The target was the regulatory protein RecX from a Cytophagia bacterium, a member of a family known for regulating the recombinase RecA. The site was a largely helical surface, with adjoining loops, that mixed charged, polar and nonpolar side chains.

Target sequence: MSDNQEAVNKAIEVSVKFCSYRERSEKEVIQKLSDKEFSKEIITSTLRKMKDLNFVNNLRFAKSFSRGKNRGNRWGKIKIRYELVGKGLNDEEITIGLDSIDSKMYQDSLKKNIEIFRKKNKNDNKNKLIGHLARKGFEMNLILNYI

Starting binder, a 94-residue minibinder: GEEEEEERDDDDDDEDDDDASEDQRETRREQRKEYLERNKEIIDELEEYLKTSDHHGDKKIEFEIIKVIKERMRAIRRDFDDYDDDDDDDDDDD

Folding the sequences together gives this model.
């Protein structure tokens, strides 16, 4: 086995372990391998293999991240998009991920944010509510329709 | 104030919401289960592909990769059942 192939096999082992905890973006895998000081040639070859094996898939990551953050953290799409940019996804991947959030569930998550805020803040401060929902990443026109 | 409720209003408020924390943990647990099932599907597809094709050159290396993947999948399944510590790994990667 050549030294180059041995290095690729080692990088694959590192990458499979890294992906074993959760979905990872391509950028996350590249950064992990870079941190382990693999050469750019080895990183490129390893990433291609991981994608061929379907262990890394940016579209799948975008969908999982988008639905998970909306459902679990009740984030709006503006915040989710910002975070996906940081994960190294391109605009098409991000748009597909955001579009995977069911429209009704998205509206319900906004309503849930409002309900929780109002239970905690009985004084009904409209400006603080708007600010809170904007920080959660909801579009302003949508926020104004529900308050 | 010492707890700085106003600081929480300036920060990402969803981090301190007890209901949000429980929803986050449940969502992460469900996502990890779905991910683990998908990885099992990936392994099954790779094994079927290898069984039905004779024109892959270096089958030895591909069998070694599958062996590594299977051992990691077993380890993930054991860790996932015992701990949900992936919450710390899934912190902000801004």
């Amino acid at each position: 086995m050549s030294d180059n192939q041995e290095a690729v096999n080692k990088a694959i082992e590192v990458s499979v372990k890294f992906c074993s905890y959760r979905e990872r973006s391509e950028k996350e895998v590249i950064q992990k391998l870079s941190d382990k000081e693999f050469s750019k040639e080895i990183i490129t070859s390893t990433l291609r293999k991981m994608k061929d094996l379907n262990f890394v898939n940016n579209l799948r990551f975008a969908k999982s991240f988008s639905r998970g953050k909306n459902r679990g953290n009740r984030w709006g799409k503006i915040k989710i998009r910002y975070e996906l940019v940081g994960k190294g996804l391109n605009d098409e991947e991000i748009t597909i991920g955001l579009d995977s959030i069911d429209s009704k569930m998205y509206q319900d998550s906004l309503k849930k944010n409002i309900e929780i805020f109002r239970k905690k803040n009985k004084n009904d401060n409209k400006n603080k509510l708007i600010g809170h929902l904007a920080r959660k990443g909801f579009e302003m026109n949508l926020i104004l329709n529900y308050i | 104030g010492e707890e700085e409720e106003e600081e929480r209003d300036d920060d990402d408020d969803d981090e301190d919401d007890d209901d949000a924390s429980e929803d986050q943990r449940e969502t992460r647990r469900e996502q990890r289960k779905e991910y683990l099932e998908r990885n099992k599907e990936i392994i099954d597809e790779l094994e079927e592909y290898l069984k039905t094709s004779d024109h892959h050159g270096d089958k030895k290396i591909e069998f070694e990769i599958i062996k590594v993947i299977k051992e990691r999948m077993r380890a993930i399944r054991r860790d996932f059942d015992d701990y949900d510590d992936d919450d710390d790994d899934d912190d902000d990667d801004d």

All structures and binding outcomes here were computed predictions, not laboratory measurements. Each round made one swap in the template, meaning the best design up to that point. The starting binder could not be placed reliably on the target.

## Round 1: position 65

The first swap was I to K at position 65, in the binder's second helix, where the isoleucine had no known partners. It was predicted to impair binding and was dropped. The variant had no reliable placement either, so contacts could not explain the result, although a charge may have been a poor substitute for a nonpolar side chain.

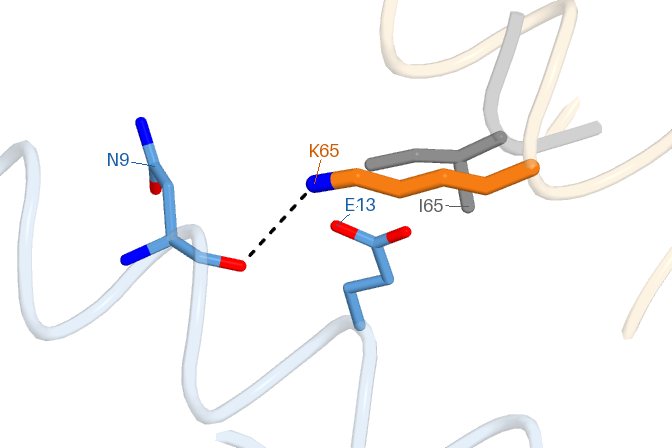
I to K at position 65, with the old binder laid onto the new pose, shows the old side chain in gray, the new one in orange and target N9 and E13 in blue. Here and below, any dashes link polar atoms that lie close in one sampled model; the text counts only contacts that most of the models share.

## Round 2: position 68

A turn further along that helix came V to K at position 68. No contacts could yet be assigned to the valine. The swap was computed to be unfavorable, and valine stayed. The pose remained uncertain, leaving only the tentative inference that this position preferred a hydrophobic residue.

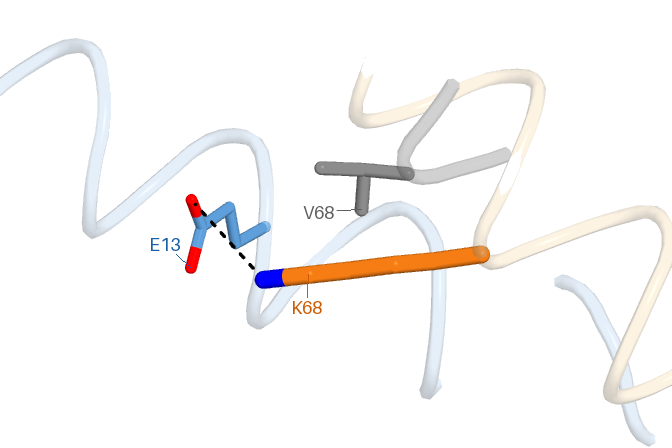
V to K at position 68 is shown with target E13.

## Round 3: position 86

D to E at position 86 altered a residue late in the second helix, also without established partners. Predicted binding was essentially unchanged, and the template stood. Adding a methylene group while keeping the charge did not settle the binder onto the target.

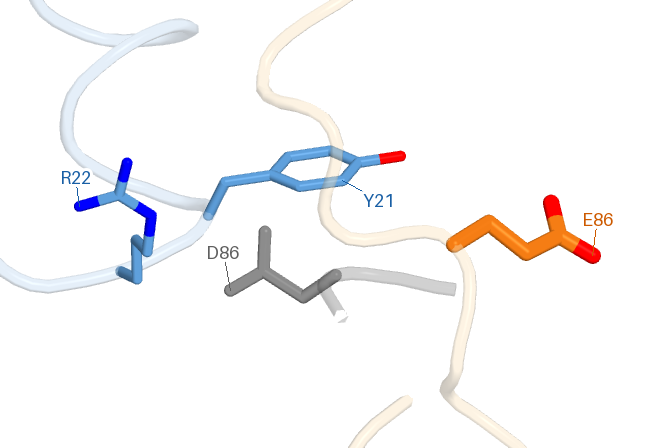
D to E at position 86 appears beside target Y21 and R22.

## Round 4: position 31

In the binder's first helix, Q to N at position 31 shortened an amide side chain whose contacts were unknown. The calculation found this unfavorable, so glutamine was retained. With no dependable pose, the cause was unclear. Asparagine has less reach and is less suited to helices, and either could have mattered.

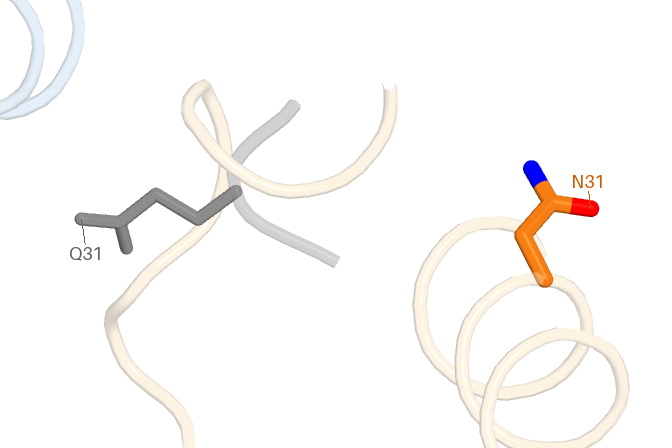
In this view of Q to N at position 31, the old binder is laid onto the new pose and no target residue is near enough to draw.

## Round 5: position 38

R to L at position 38 removed a positive charge from the first helix, where the arginine had no assignable contacts. The swap was computed to be neutral and was not kept. Since neither version docked convincingly, it said little about what this position needed in a complex.

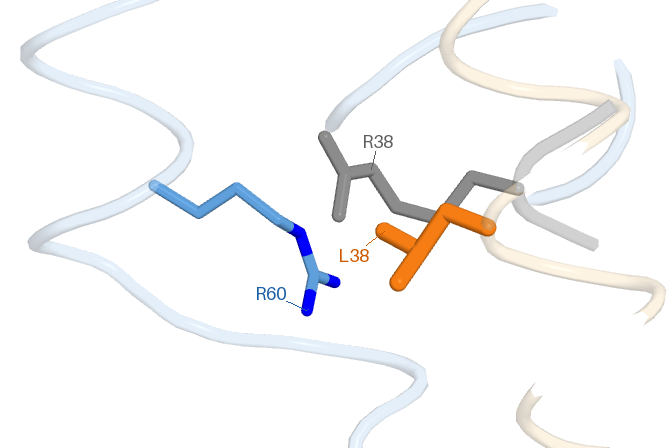
R to L at position 38 is drawn with target R60.

## Round 6: position 69

I to L at position 69 exchanged one isomer for another in the second helix, still without a known contact for the old residue. It was predicted to improve binding, and the variant became the template. A credible pose now emerged, with binder L69 resting against target V16 and F55. Leucine branches further from the backbone than isoleucine, which probably let it fit this hydrophobic patch better.

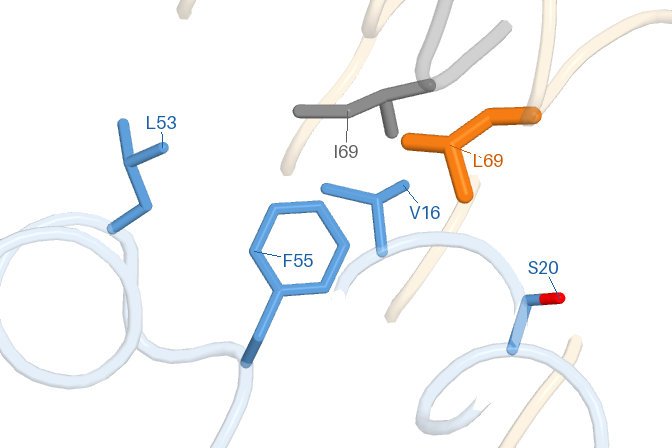
I to L at position 69 is shown among target V16, S20, L53 and F55.

## Round 7: position 14

D to N at position 14 neutralized a binder loop residue that only grazed target H132. The computed effect on binding was negligible, and aspartate remained. The pose moved, and the asparagine brushed target K120 instead. Such marginal contacts apparently contributed little.

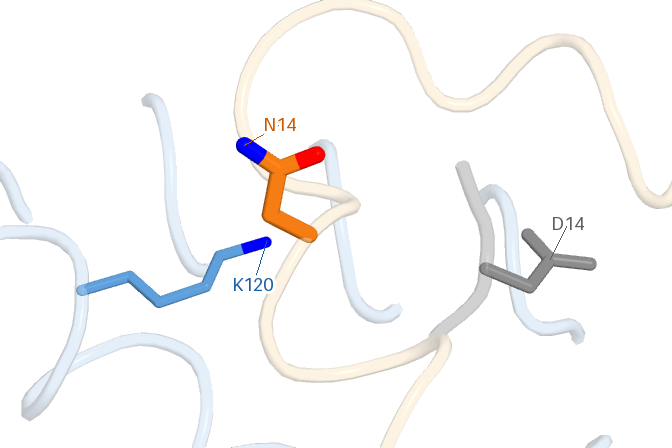
D to N at position 14 is shown near target K120, with the old binder laid onto the new pose.

## Round 8: position 68

The next swap was V to I at position 68, where the valine lay against target V16 and K17. This was computed to be favorable and was carried forward. Isoleucine kept those partners and also reached target E13, although binder Y35 lost its contact with target E23. The extra carbon likely covered more of the valine and the nonpolar stems of its charged neighbors. A hydrophobic preference also fitted the earlier result with lysine.

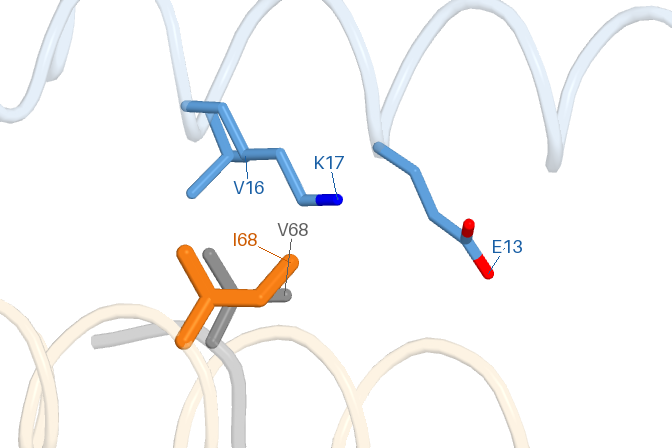
V to I at position 68 appears with target E13, V16 and K17.

## Round 9: position 26

E to D at position 26 shortened a first-helix residue that touched target R71 and formed a salt bridge with it. Predicted binding hardly changed, so the template was left alone. The pose shifted, and aspartate had no persistent partner. The salt bridge thus seemed dispensable, as ion pairs exposed to water often are.

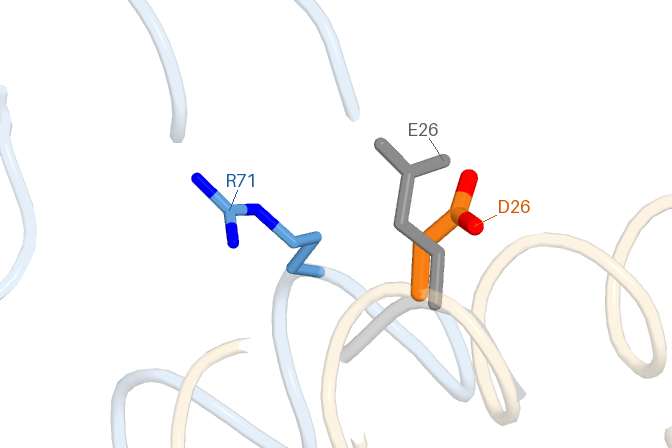
E to D at position 26 is drawn beside target R71.

## Round 10: position 69

L to R at position 69 replaced the leucine lying on target V16 and F55. The swap was predicted to impair binding severely and was rejected. The binder could no longer be placed with confidence. Burying a charged guanidinium group against those nonpolar residues was probably costly. With isoleucine also inferior, the position appeared to select for both shape and hydrophobicity.

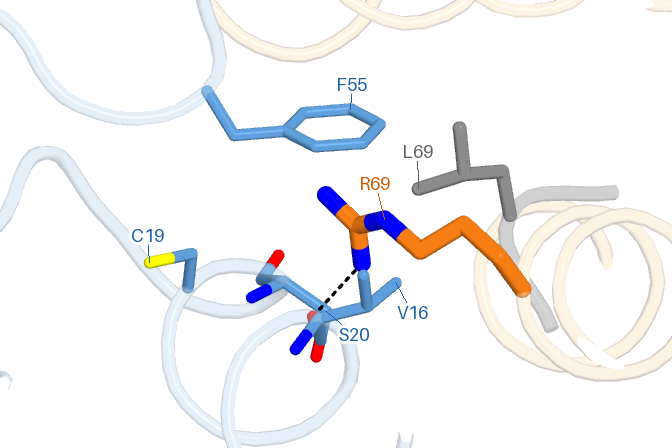
L to R at position 69 is shown with target V16, C19, S20 and F55.

## Round 11: position 90

In the binder's acidic tail, D to W at position 90 changed a residue in contact with target Y21. The computed outcome was neutral, and the swap was not adopted. Tryptophan also lay against that tyrosine, while binder Y35 gained packing and a hydrogen bond with target E23, the latter through the target's backbone. More contacts brought no predicted benefit, perhaps because ordering a flexible tail carries its own cost.

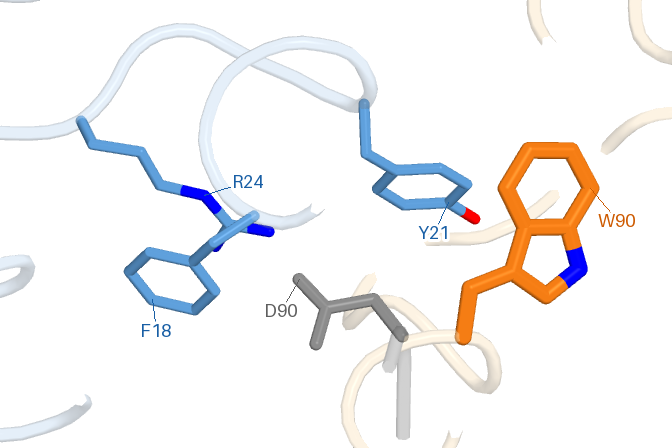
D to W at position 90 appears with target F18, Y21 and R24.

## Round 12: position 45

E to K at position 45 reversed the charge of a first-helix residue with no lasting target contact. It was predicted to improve binding and entered the template. The pose shifted, but lysine found no lasting partner either, so direct contacts did not explain the gain. Longer-range electrostatics or an effect within the binder remained possible.

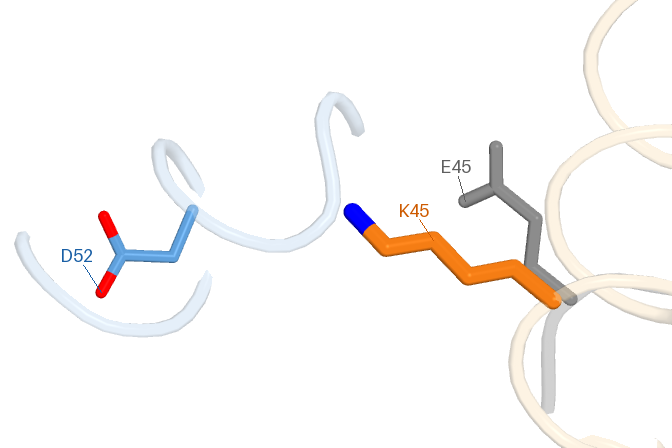
E to K at position 45 is drawn with target D52.

## Round 13: position 93

Near the binder's C terminus, D to E at position 93 lengthened a loop residue that had no regular partner on the target. No appreciable change in binding was predicted, and aspartate stayed. Although the pose moved, glutamate was equally unengaged, as might be expected at a loose chain end.

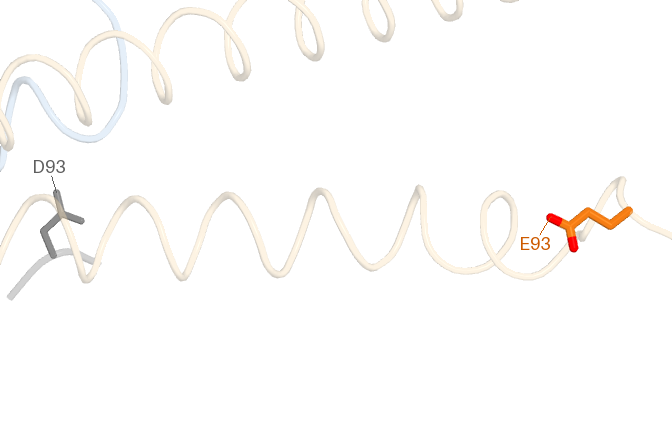
For D to E at position 93, the old binder is laid onto the new pose, with no target residue close enough to show.

## Round 14: position 61

I to F at position 61 changed a second-helix residue that sat against target N9 and I12. The swap was computed to be strongly unfavorable and was discarded. Phenylalanine kept only target I12, and the pose shifted. Binder L69 gained contact with target V16, but binder D17, E26 and E64 lost their packing against target I116, R71 and E13, respectively. The rigid ring was probably too bulky here and displaced the binder, with effects far from the swap.

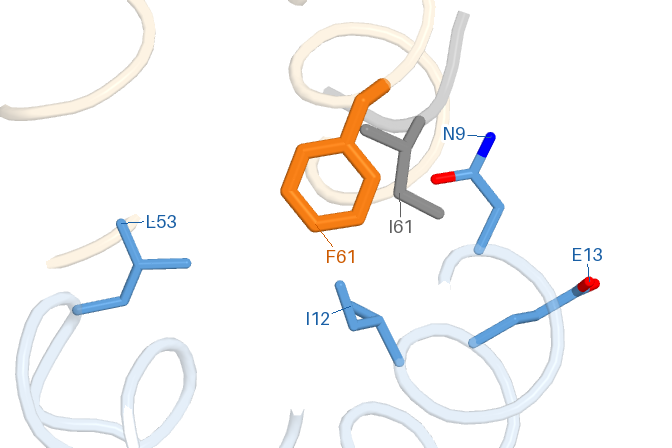
I to F at position 61 is shown among target N9, I12, E13 and L53.

## Round 15: position 35

In the first helix, Y to Q at position 35 replaced a tyrosine that touched target S20 and hydrogen-bonded to its backbone. The prediction was for improved binding, and this variant became the template. Glutamine hydrogen-bonded to the backbone of target C19 and E23 and nestled against target S20, Y21 and R22. Its slim amide can both donate and accept hydrogen bonds, which likely suited the exposed backbone where the target's helix gave way to a loop.

The pose also adjusted. Binder N39 gained packing and a backbone hydrogen bond with target S20, and binder I68 gained contact with target E13. Binder R72 lost its bond to the backbone of target S20, and binder E26 came away from target R71.

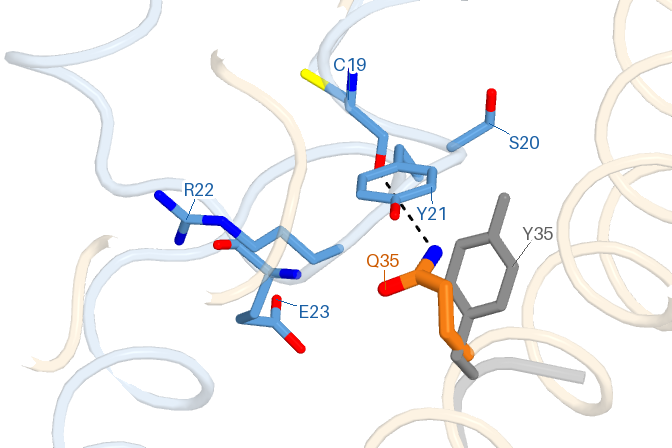
Y to Q at position 35 appears with target C19, S20, Y21, R22 and E23.

## Round 16: position 24

Q to E at position 24 put a charge on a first-helix residue lying against target G72 and N73. It was computed to be neither favorable nor unfavorable, and glutamine was kept. In the shifted pose, glutamate touched only target G72, and binder R72 lost a hydrogen bond to the backbone of target K17. These losses were apparently tolerable.

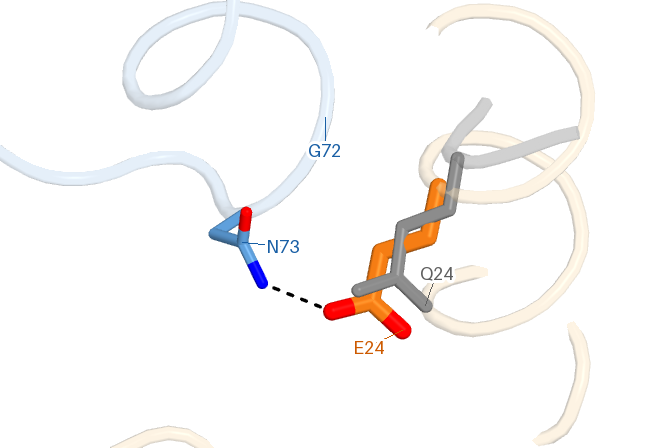
Q to E at position 24 is drawn with target G72 and N73.

## Round 17: position 30

E to K at position 30 reversed the charge of a first-helix residue that scarcely reached target R71. Predicted binding stayed about level, and the template was unchanged. The pose moved, and lysine made no consistent target contact. The position was probably too peripheral for its charge to matter much.

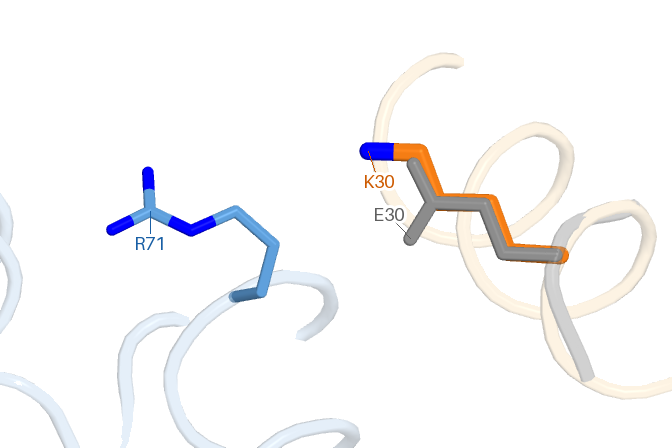
E to K at position 30 is shown beside target R71.

## Round 18: position 27

T to V at position 27 replaced a hydroxyl with a methyl group on a first-helix residue touching target G68. The swap was computed to be neutral and was not retained. With a shift in pose, valine contacted target R71 as well as G68. The two side chains are similar in shape, which may have mattered more here than polarity.

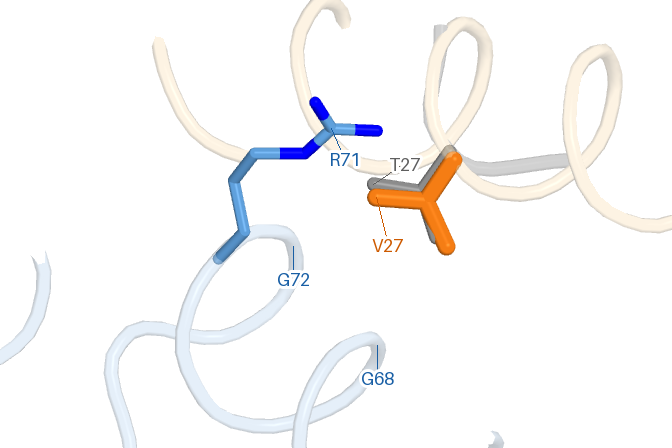
T to V at position 27 appears with target G68, R71 and G72.

## The resulting design

The best design was the template from round 15. It carried I to L at position 69, V to I at position 68, E to K at position 45 and Y to Q at position 35. It was predicted to bind far better than the starting binder, and its interface was modelled with confidence.

Final binder: GEEEEEERDDDDDDEDDDDASEDQRETRREQRKEQLERNKEIIDKLEEYLKTSDHHGDKKIEFEIIKILKERMRAIRRDFDDYDDDDDDDDDDD

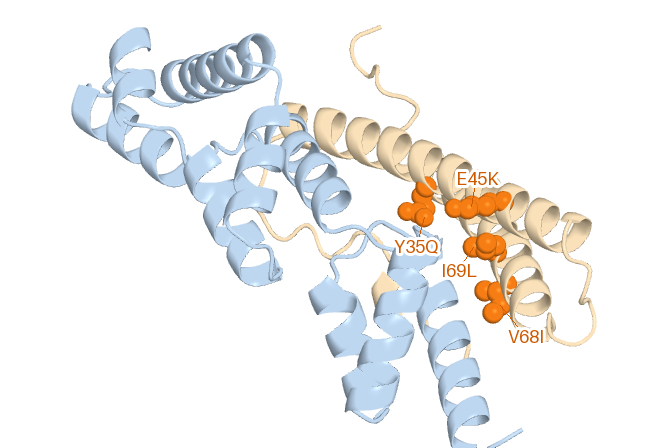
The whole final complex shows the target in pale blue and the binder in pale orange, with side chains that differ from the start as orange spheres.

The predictions favored an aliphatic face on the binder's second helix. Binder I61, I65, I68 and L69 covered the patch around target I12, V16 and F55, helped by binder I42 from the first helix. Leucine was preferred at position 69 and isoleucine at 68. Further along, binder R72, I76 and D79 engaged target Y21, though these positions were never varied.

On the first helix, the predictions favored amides able to reach the target's backbone. Binder Q35 bonded to target C19 and E23, binder Q31 to target S64, and the untested binder N39 to target S20. Lysine was preferred to glutamate at binder position 45, for no evident structural reason. The model also paired binder D11 with target R22, binder D17 and D23 with target R74, and binder R38 with target E23, but the value of these salt bridges was not established.

The changes to avoid, by these predictions, were positive charges at binder positions 65, 68 and especially 69, phenylalanine at 61, and a shorter amide at 31. The swaps tried in the loops and at positions 24, 26, 27 and 30 offered little. Above all, the predictions favored snug aliphatic packing around target V16 and F55, beside a glutamine that could hydrogen-bond to the neighboring backbone.